Mutating a minibinder against a coral GIY-YIG protein

The binder covers a patch of strands, helices and loops on a GIY-YIG domain-containing protein from Scleractinia, the stony corals. This surface mixes hydrophobic and aromatic side chains with charged groups and exposed backbone. All structures and binding outcomes described here are computed, and none has been measured.

Target sequence: MVSNICTRLLKKEWRLYELDRVPHLEGIYIIGITGRDKSDSYEETNVLYVGRTNDVHRRLGEHTRQNLKIDEFVKNQFEKNKGRDLRVKWIEEKNDDHTEKEYIDCIAKKLGYSPEYNIRR

Starting binder: QYLPDEDLTPEQRAERRAELARMLREVLAGIERLRPGSARYWSLRRSLRRAEYHGYDPEAVAEAFRRLEEAAQ

This is the structural model for those sequences.
């Protein structure tokens, strides 16, 4: 059976990668990148990375300055275009009922592809 | 929604294969017209990642990835 644990997260609206608007909360987050021409009125977002953390604000900040493959990508996007194509969303989850791997698997089954930077960390 | 192949009927599997074949042809055409720095890169990459996830024609998908990265420079 297809898991539904990631449905609440996937239904969240994408937001710009703006750290001052990201709350300090424990939860699951995803980082994406828009996949449409800038002239298009509709944006589709590729899911690139799924993370679980005790502080989403802190962790998204770390992605702008550390050395995972996703971090290098995020830094490059800020350098090239001030991060305007980056997207993030999250849910609060204070109970560790589900692992990061369970979220990654749920998301891949829903979307038809795995988050690239969870494979190449 | 992307259900696993084992959850699909034979007819649905055939439809998925046909859709993936059309998508790959469209991706290859899109790669030929791709401009460096275009956000269309991510749409094309997503389509290839889906084809890869479903195991569709792995050699053709790998070649399409190579062409995509070359065109994006």

The starting binder meets the target mainly through its second helix. Binder W42 lies against target I33, N46 and F73, while binder R46, R49, R50 and Y53 gather around target Y113. Salt bridges join binder R45 to target E116 and binder R46 to target E44. Each step mutates the baseline, meaning the best design so far, and is judged against it. Mutations always refer to the binder.

Step 1. What do Y2F, R40E and R46L do together? Result: The design ranks about level with the baseline, which is kept. Binder L46 loses the salt bridge to target E44 and the hydrogen bond to target N46, yet still rests against both and against target Y113, suggesting that nonpolar contact can suffice here. Binder F2 adds a backbone hydrogen bond with target K109, and E40 gives up only a marginal contact.

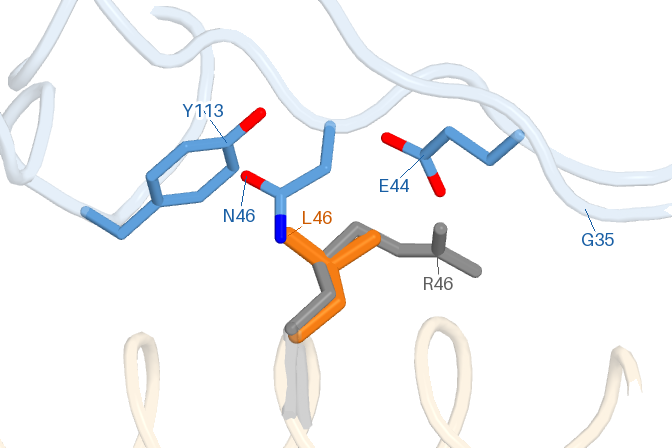
R46L beside target E44, N46 and Y113, with the old side chain in gray, the new one in orange and target residues in blue. In every panel, a dashed line is a polar contact in that particular model; the description keeps to bonds found in a majority of the models.

Step 2. How does the binder fare with Y2E, P4E and W42H? Result: Predicted binding is essentially unchanged, and the baseline stays. The smaller histidine still reaches target I33 and F73 but loses target T34, G35 and N46. Hydrogen bonds from binder R46 and R50 also disappear, while binder Q1 and E2 pick up target K110. These gains in the N-terminal loop may offset the losses along the helix.

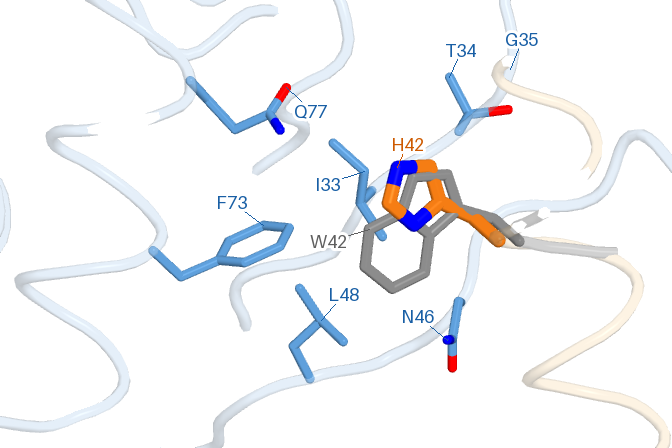
W42H among target I33, T34, G35, N46 and F73.

Step 3. What follows from Y2W, R45N and R50L? Result: The variant is predicted to bind more weakly and is set aside. Binder N45 offers target E116 a hydrogen bond in place of a salt bridge. The L50 side chain cannot hydrogen-bond to the backbone of target L111 and also loses target Y113, while W2 only grazes the surface. Binder W42 gains contacts, apparently too little to compensate, but no single mutation can be blamed.

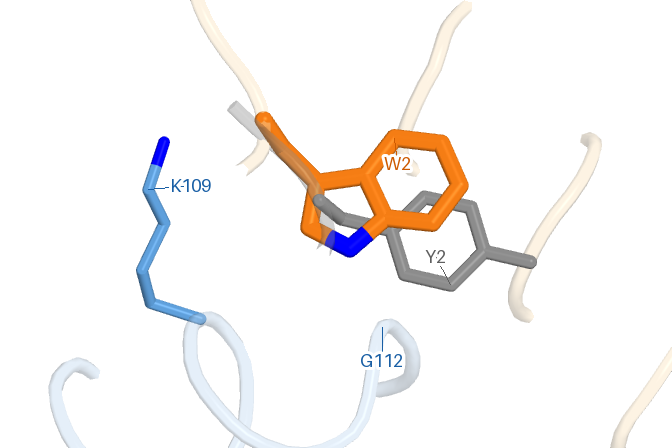
Y2W near target K109 and G112, with the old binder laid onto the new pose.

Step 4. What is the effect of R45S alone, in the second helix? Result: It is predicted to destabilize the complex and is dropped. Serine is short and uncharged, so it cannot reproduce the salt bridge to target E116, which may matter in this particular sequence. The variant has no reliably modelled position on the target, so that explanation remains an inference.

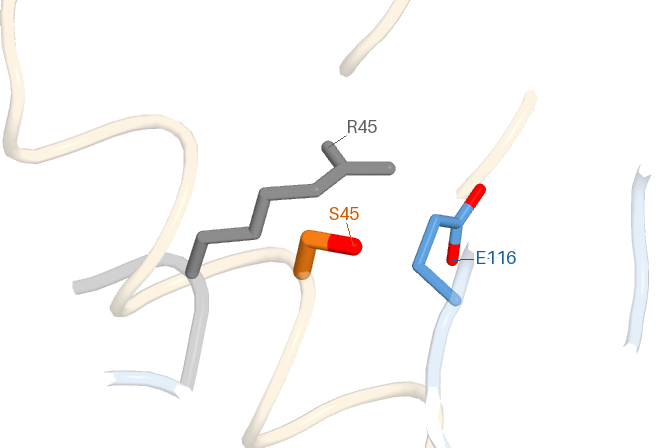
R45S beside target E116.

Step 5. How does the combination W42I, R46Y and R50Q compare? Result: It ranks far lower, and the baseline is kept. Its placement is too uncertain to give new contacts. The mutations replace the broad ring against target I33 and F73, the charge paired with target E44 and an arginine bonded to target L111. Disturbing these neighboring contacts at once plausibly costs too much, though their shares cannot be separated.

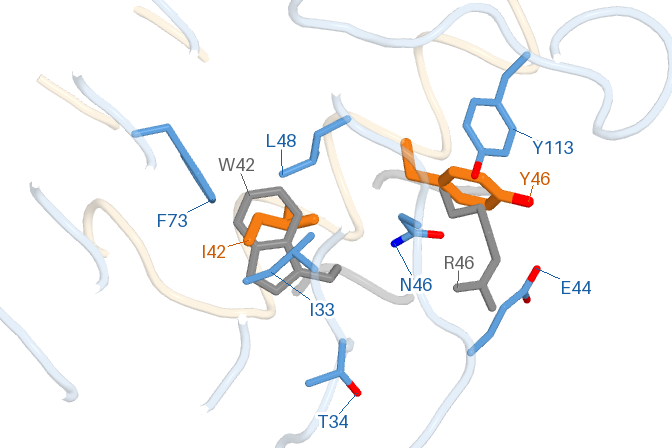
W42I and R46Y with target I33, E44, N46, F73 and Y113.

Step 6. Does A39S, near the start of the second helix, change anything? Result: It is predicted to be harmless but brings no advantage, so it is not adopted. The side chain's contact shifts from target R36 to G35, and binder R45 comes near the like charge of target R120. Either small residue seems to fit beside this target loop.

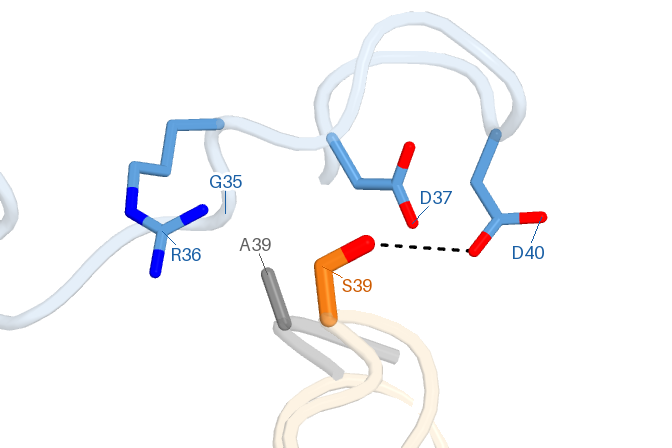
A39S beside target G35, R36, D37 and D40.

Step 7. What happens with R49K, farther along that helix? Result: The ranking hardly moves, and the baseline stands. Lysine stays against target Y113 but lacks arginine's contact with target E116 and its hydrogen bond to the backbone of target S114. That hydrogen bond therefore appears dispensable.

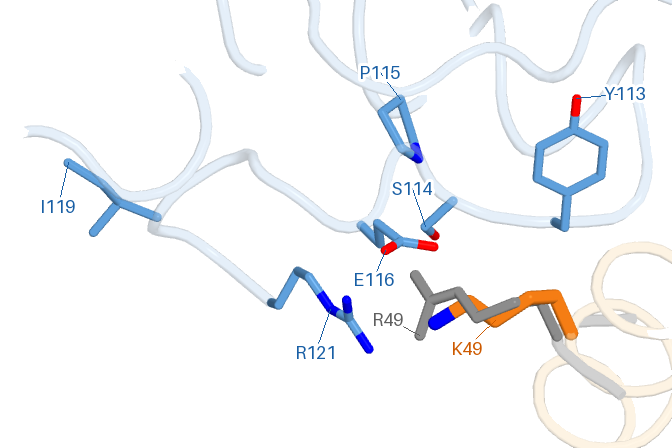
R49K with target Y113, S114 and E116.

Step 8. What comes of making R46Q, R49L and Y53F at once? Result: The design is predicted to bind far more weakly and is discarded. All the replaced residues touch target Y113 in the baseline, and binder R46 also pairs with target E44. Reshaping so much around one target ring may spoil the fit, but there is no dependable bound structure to show which mutation matters.

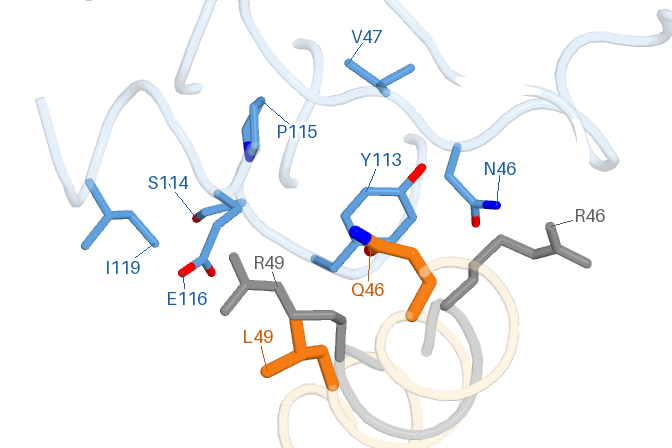
R46Q and R49L near target N46, Y113, S114 and E116.

Step 9. Where does a variant with Y2M, R40P and Y53F rank? Result: It ranks alongside the baseline and does not replace it. Binder F53 keeps the contacts with target A108, G112 and Y113, suggesting that the ring matters more than the hydroxyl. Neither M2 nor P40 holds a lasting contact. Elsewhere, hydrogen bonds form to the backbone of target T34 and R36, while the one to target S114 is lost.

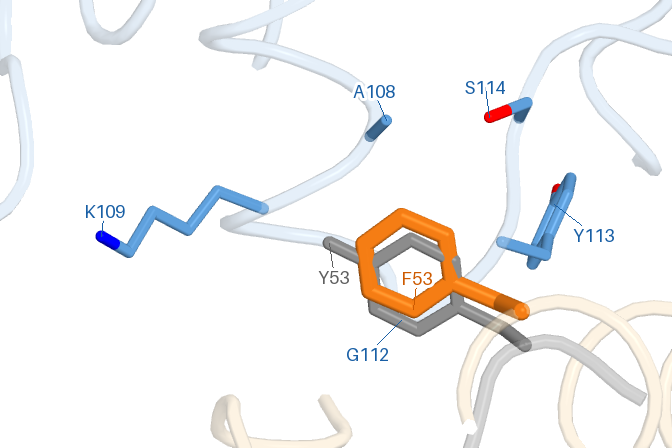
Y53F beside target A108, G112 and Y113.

Step 10. What does R50Q do by itself? Result: The mutation is predicted to be harmless, and with no gain the baseline stays. Glutamine's amide preserves the hydrogen bond to the backbone of target L111, and the side chain still lies against target Y113. A neutral donor seems sufficient here, so R50Q alone does not account for step 5.

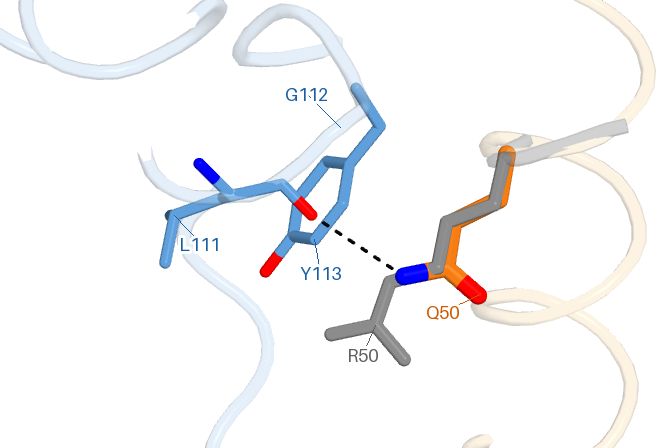
R50Q with target L111, G112 and Y113.

Step 11. How do A39Y, R49A and F65Y affect the complex? Result: Together they are predicted to stabilize it, and all three enter the baseline. Binder Y39 extends to target D37 as well as R36, A49 keeps contact with target Y113, and binder E52 gains a salt bridge to target R120. Removing the long, positive R49 may make that pairing easier. Y65, in the third helix, has no stable target contact in this model, and the credit belongs to the group.

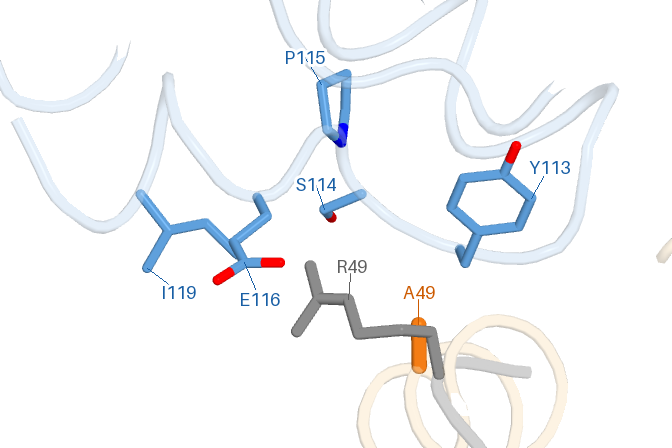
R49A near target Y113, S114 and E116.

Step 12. What is the effect of R45M on this baseline? Result: Binding is predicted to be far weaker, so the variant is set aside. Methionine retains much of arginine's length but has no charge to pair with target E116. This sequence may depend on that salt bridge, although the variant cannot be placed reliably enough to check.

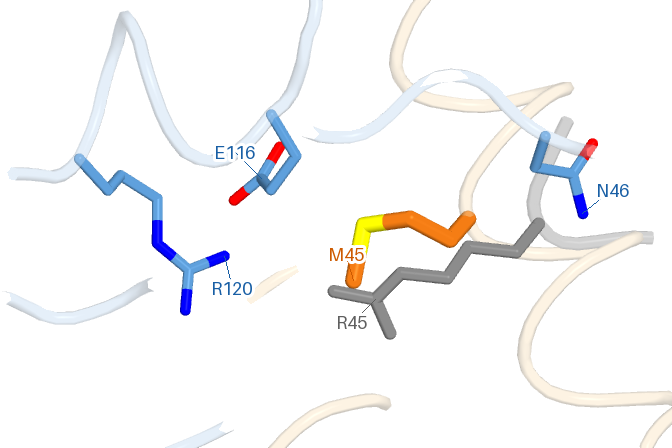
R45M with target N46, E116 and R120.

Step 13. What happens when Y39S, R45M and S47A are made together? Result: The design ranks higher and becomes the baseline. Binder S39 trades tyrosine's packing for a backbone hydrogen bond to target D37, binder E6 gains a salt bridge to target K109, and binder R50 settles against target G112. M45 only brushes target N46 and E116, and position 47 has no lasting target contact before or after. Given step 12, Y39S, S47A or both evidently change how M45 is tolerated, but the contacts do not establish how.

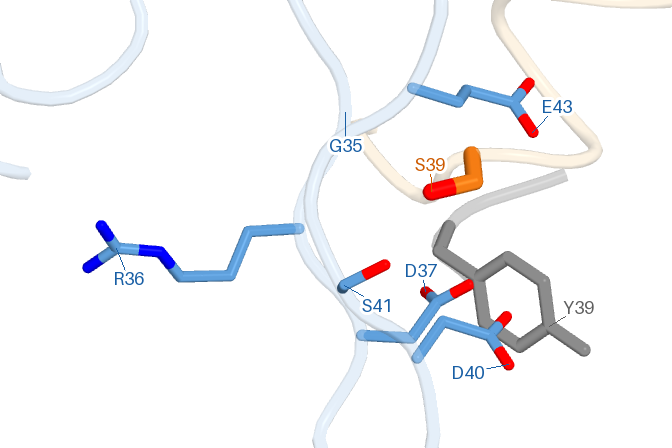
Y39S beside target R36, D37 and D40.

Step 14. How do the loop mutations Y2F, R35Y and S38L fare? Result: They are predicted to be very harmful as a set and are dropped. Binder R35 and S38 only skim the target loop around D37, and the variant yields no trustworthy arrangement, so contacts explain little. Since Y2F is tolerated in step 1, the other mutations are likelier causes, perhaps through crowding or an altered turn into the second helix.

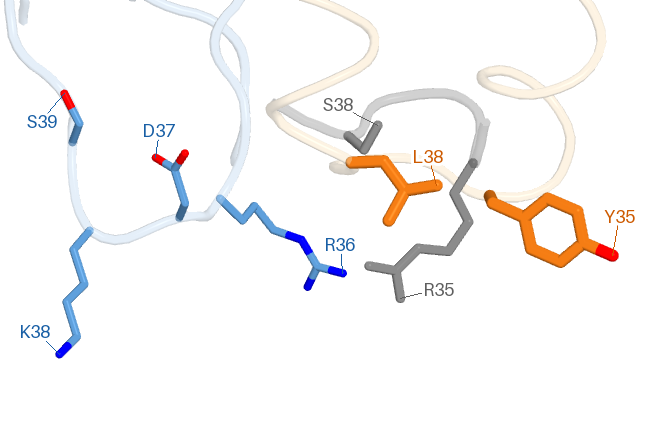
S38L and R35Y near target R36, D37 and K38.

Step 15. What does A49L do in the second helix? Result: The variant is predicted to bind more tightly and becomes the baseline. Leucine keeps the contact with target Y113 and also reaches target E116, probably filling space beside the ring and the nonpolar part of the glutamate. Binder W42 meanwhile gains target L48 and loses its backbone hydrogen bond to target N46. Leucine at this position also appears in step 8, which shows how little a group's outcome says about each member.

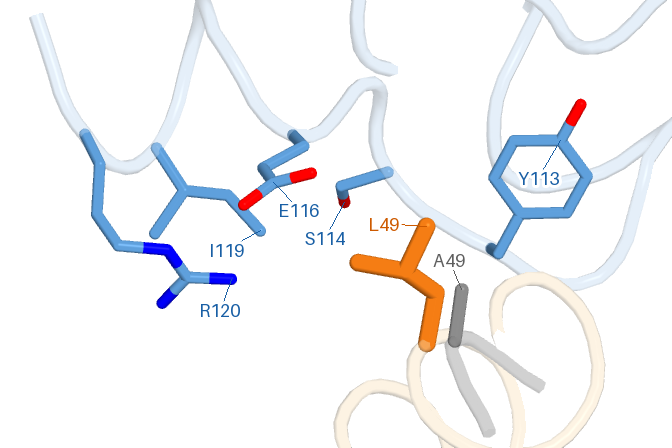
A49L with target Y113, E116 and I119.

Step 16. What about L49E at the same position? Result: It is predicted to destabilize the complex severely, so leucine stays. No bound arrangement is modelled with confidence. A likely reason is that glutamate puts a negative charge next to target E116, in a spot where leucine supplies nonpolar contact with target Y113.

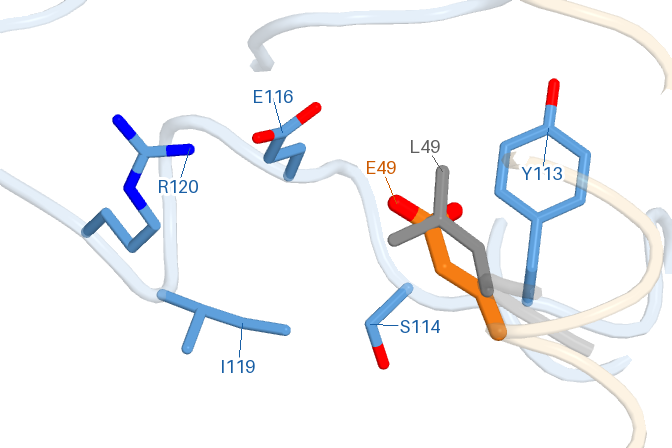
L49E with target Y113, E116 and R120.

Step 17. How does the binder respond to P36D, G37S and R46V? Result: It ranks far lower, leaving the baseline in place, and its new contacts are uncertain. In the baseline, binder G37 shares a backbone hydrogen bond with target R36, and replacing proline and glycine may reshape that loop. Valine is also short, a poor helix former and unable to form a salt bridge with target E44. Either effect, or both, could be responsible.

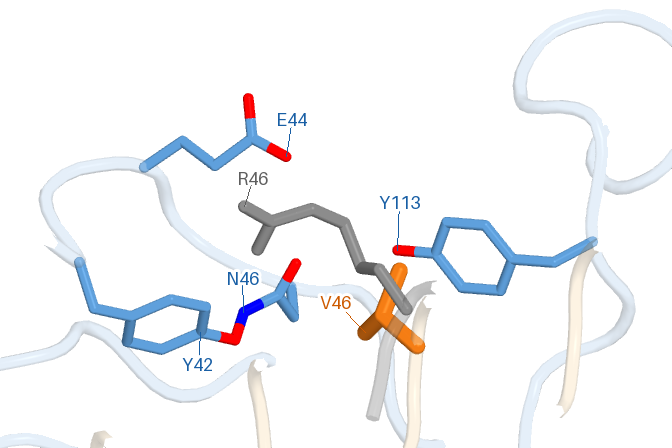
R46V near target E44, N46 and Y113.

Step 18. What do Y2R, P4Y and Y53Q do in combination? Result: The variant is predicted to bind much more weakly and is not kept. In the baseline, binder Y2 touches target L111 and G112, binder P4 touches target K109, and binder Y53 covers target A108, G112 and Y113. Losing those rings may strip packing from this whole stretch, and R2 may be repelled by nearby target lysines. Without a reliable structure, both remain conjectures.

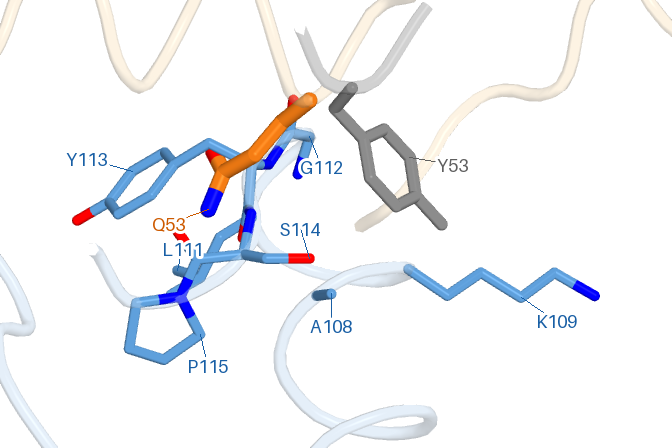
Y53Q near target A108, G112 and Y113, with the variant laid onto the earlier design's pose.

The best design overall is the baseline from step 15. It differs from the start by A39S, R45M, S47A, R49L and F65Y, ranks far higher, and has a confidently predicted interface.

Final binder: QYLPDEDLTPEQRAERRAELARMLREVLAGIERLRPGSSRYWSLMRALLRAEYHGYDPEAVAEAYRRLEEAAQ

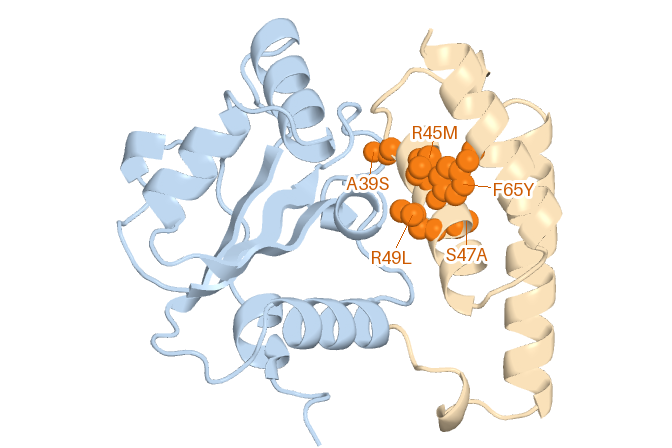
The final complex, with the target in pale blue, the binder in pale orange and the side chains that differ from the start as orange spheres.

The predictions favor a helix that surrounds target Y113 with binder positions 46, 49, 50 and 53. The clearest preference is at 49, where leucine ranks above alanine and far above glutamate. Position 50 appears to suit a hydrogen-bond donor for the backbone of target L111, either arginine or glutamine, and position 53 an aromatic ring. Arginine at 46 supplies packing and a salt bridge to target E44, though leucine is tolerated in one combination. Binder W42 covers target I33, N46, L48 and F73, with histidine likewise tolerated in one combination.

Around this core, the favored design makes polar contacts: binder G37 and S39 with target R36 and D37, binder E6 with target K109, and binder E52 and Y65 with target R120. None is shown to help on its own. Position 45 depends on context, since giving up its arginine opposite target E116 is predicted to be harmful in every case tried except alongside Y39S and S47A. The predictions argue against a negative charge at 49 and, on the weaker evidence of grouped mutations, against remodelling the loop at 35 to 38 or replacing binder R46 or Y53 together with other packing residues.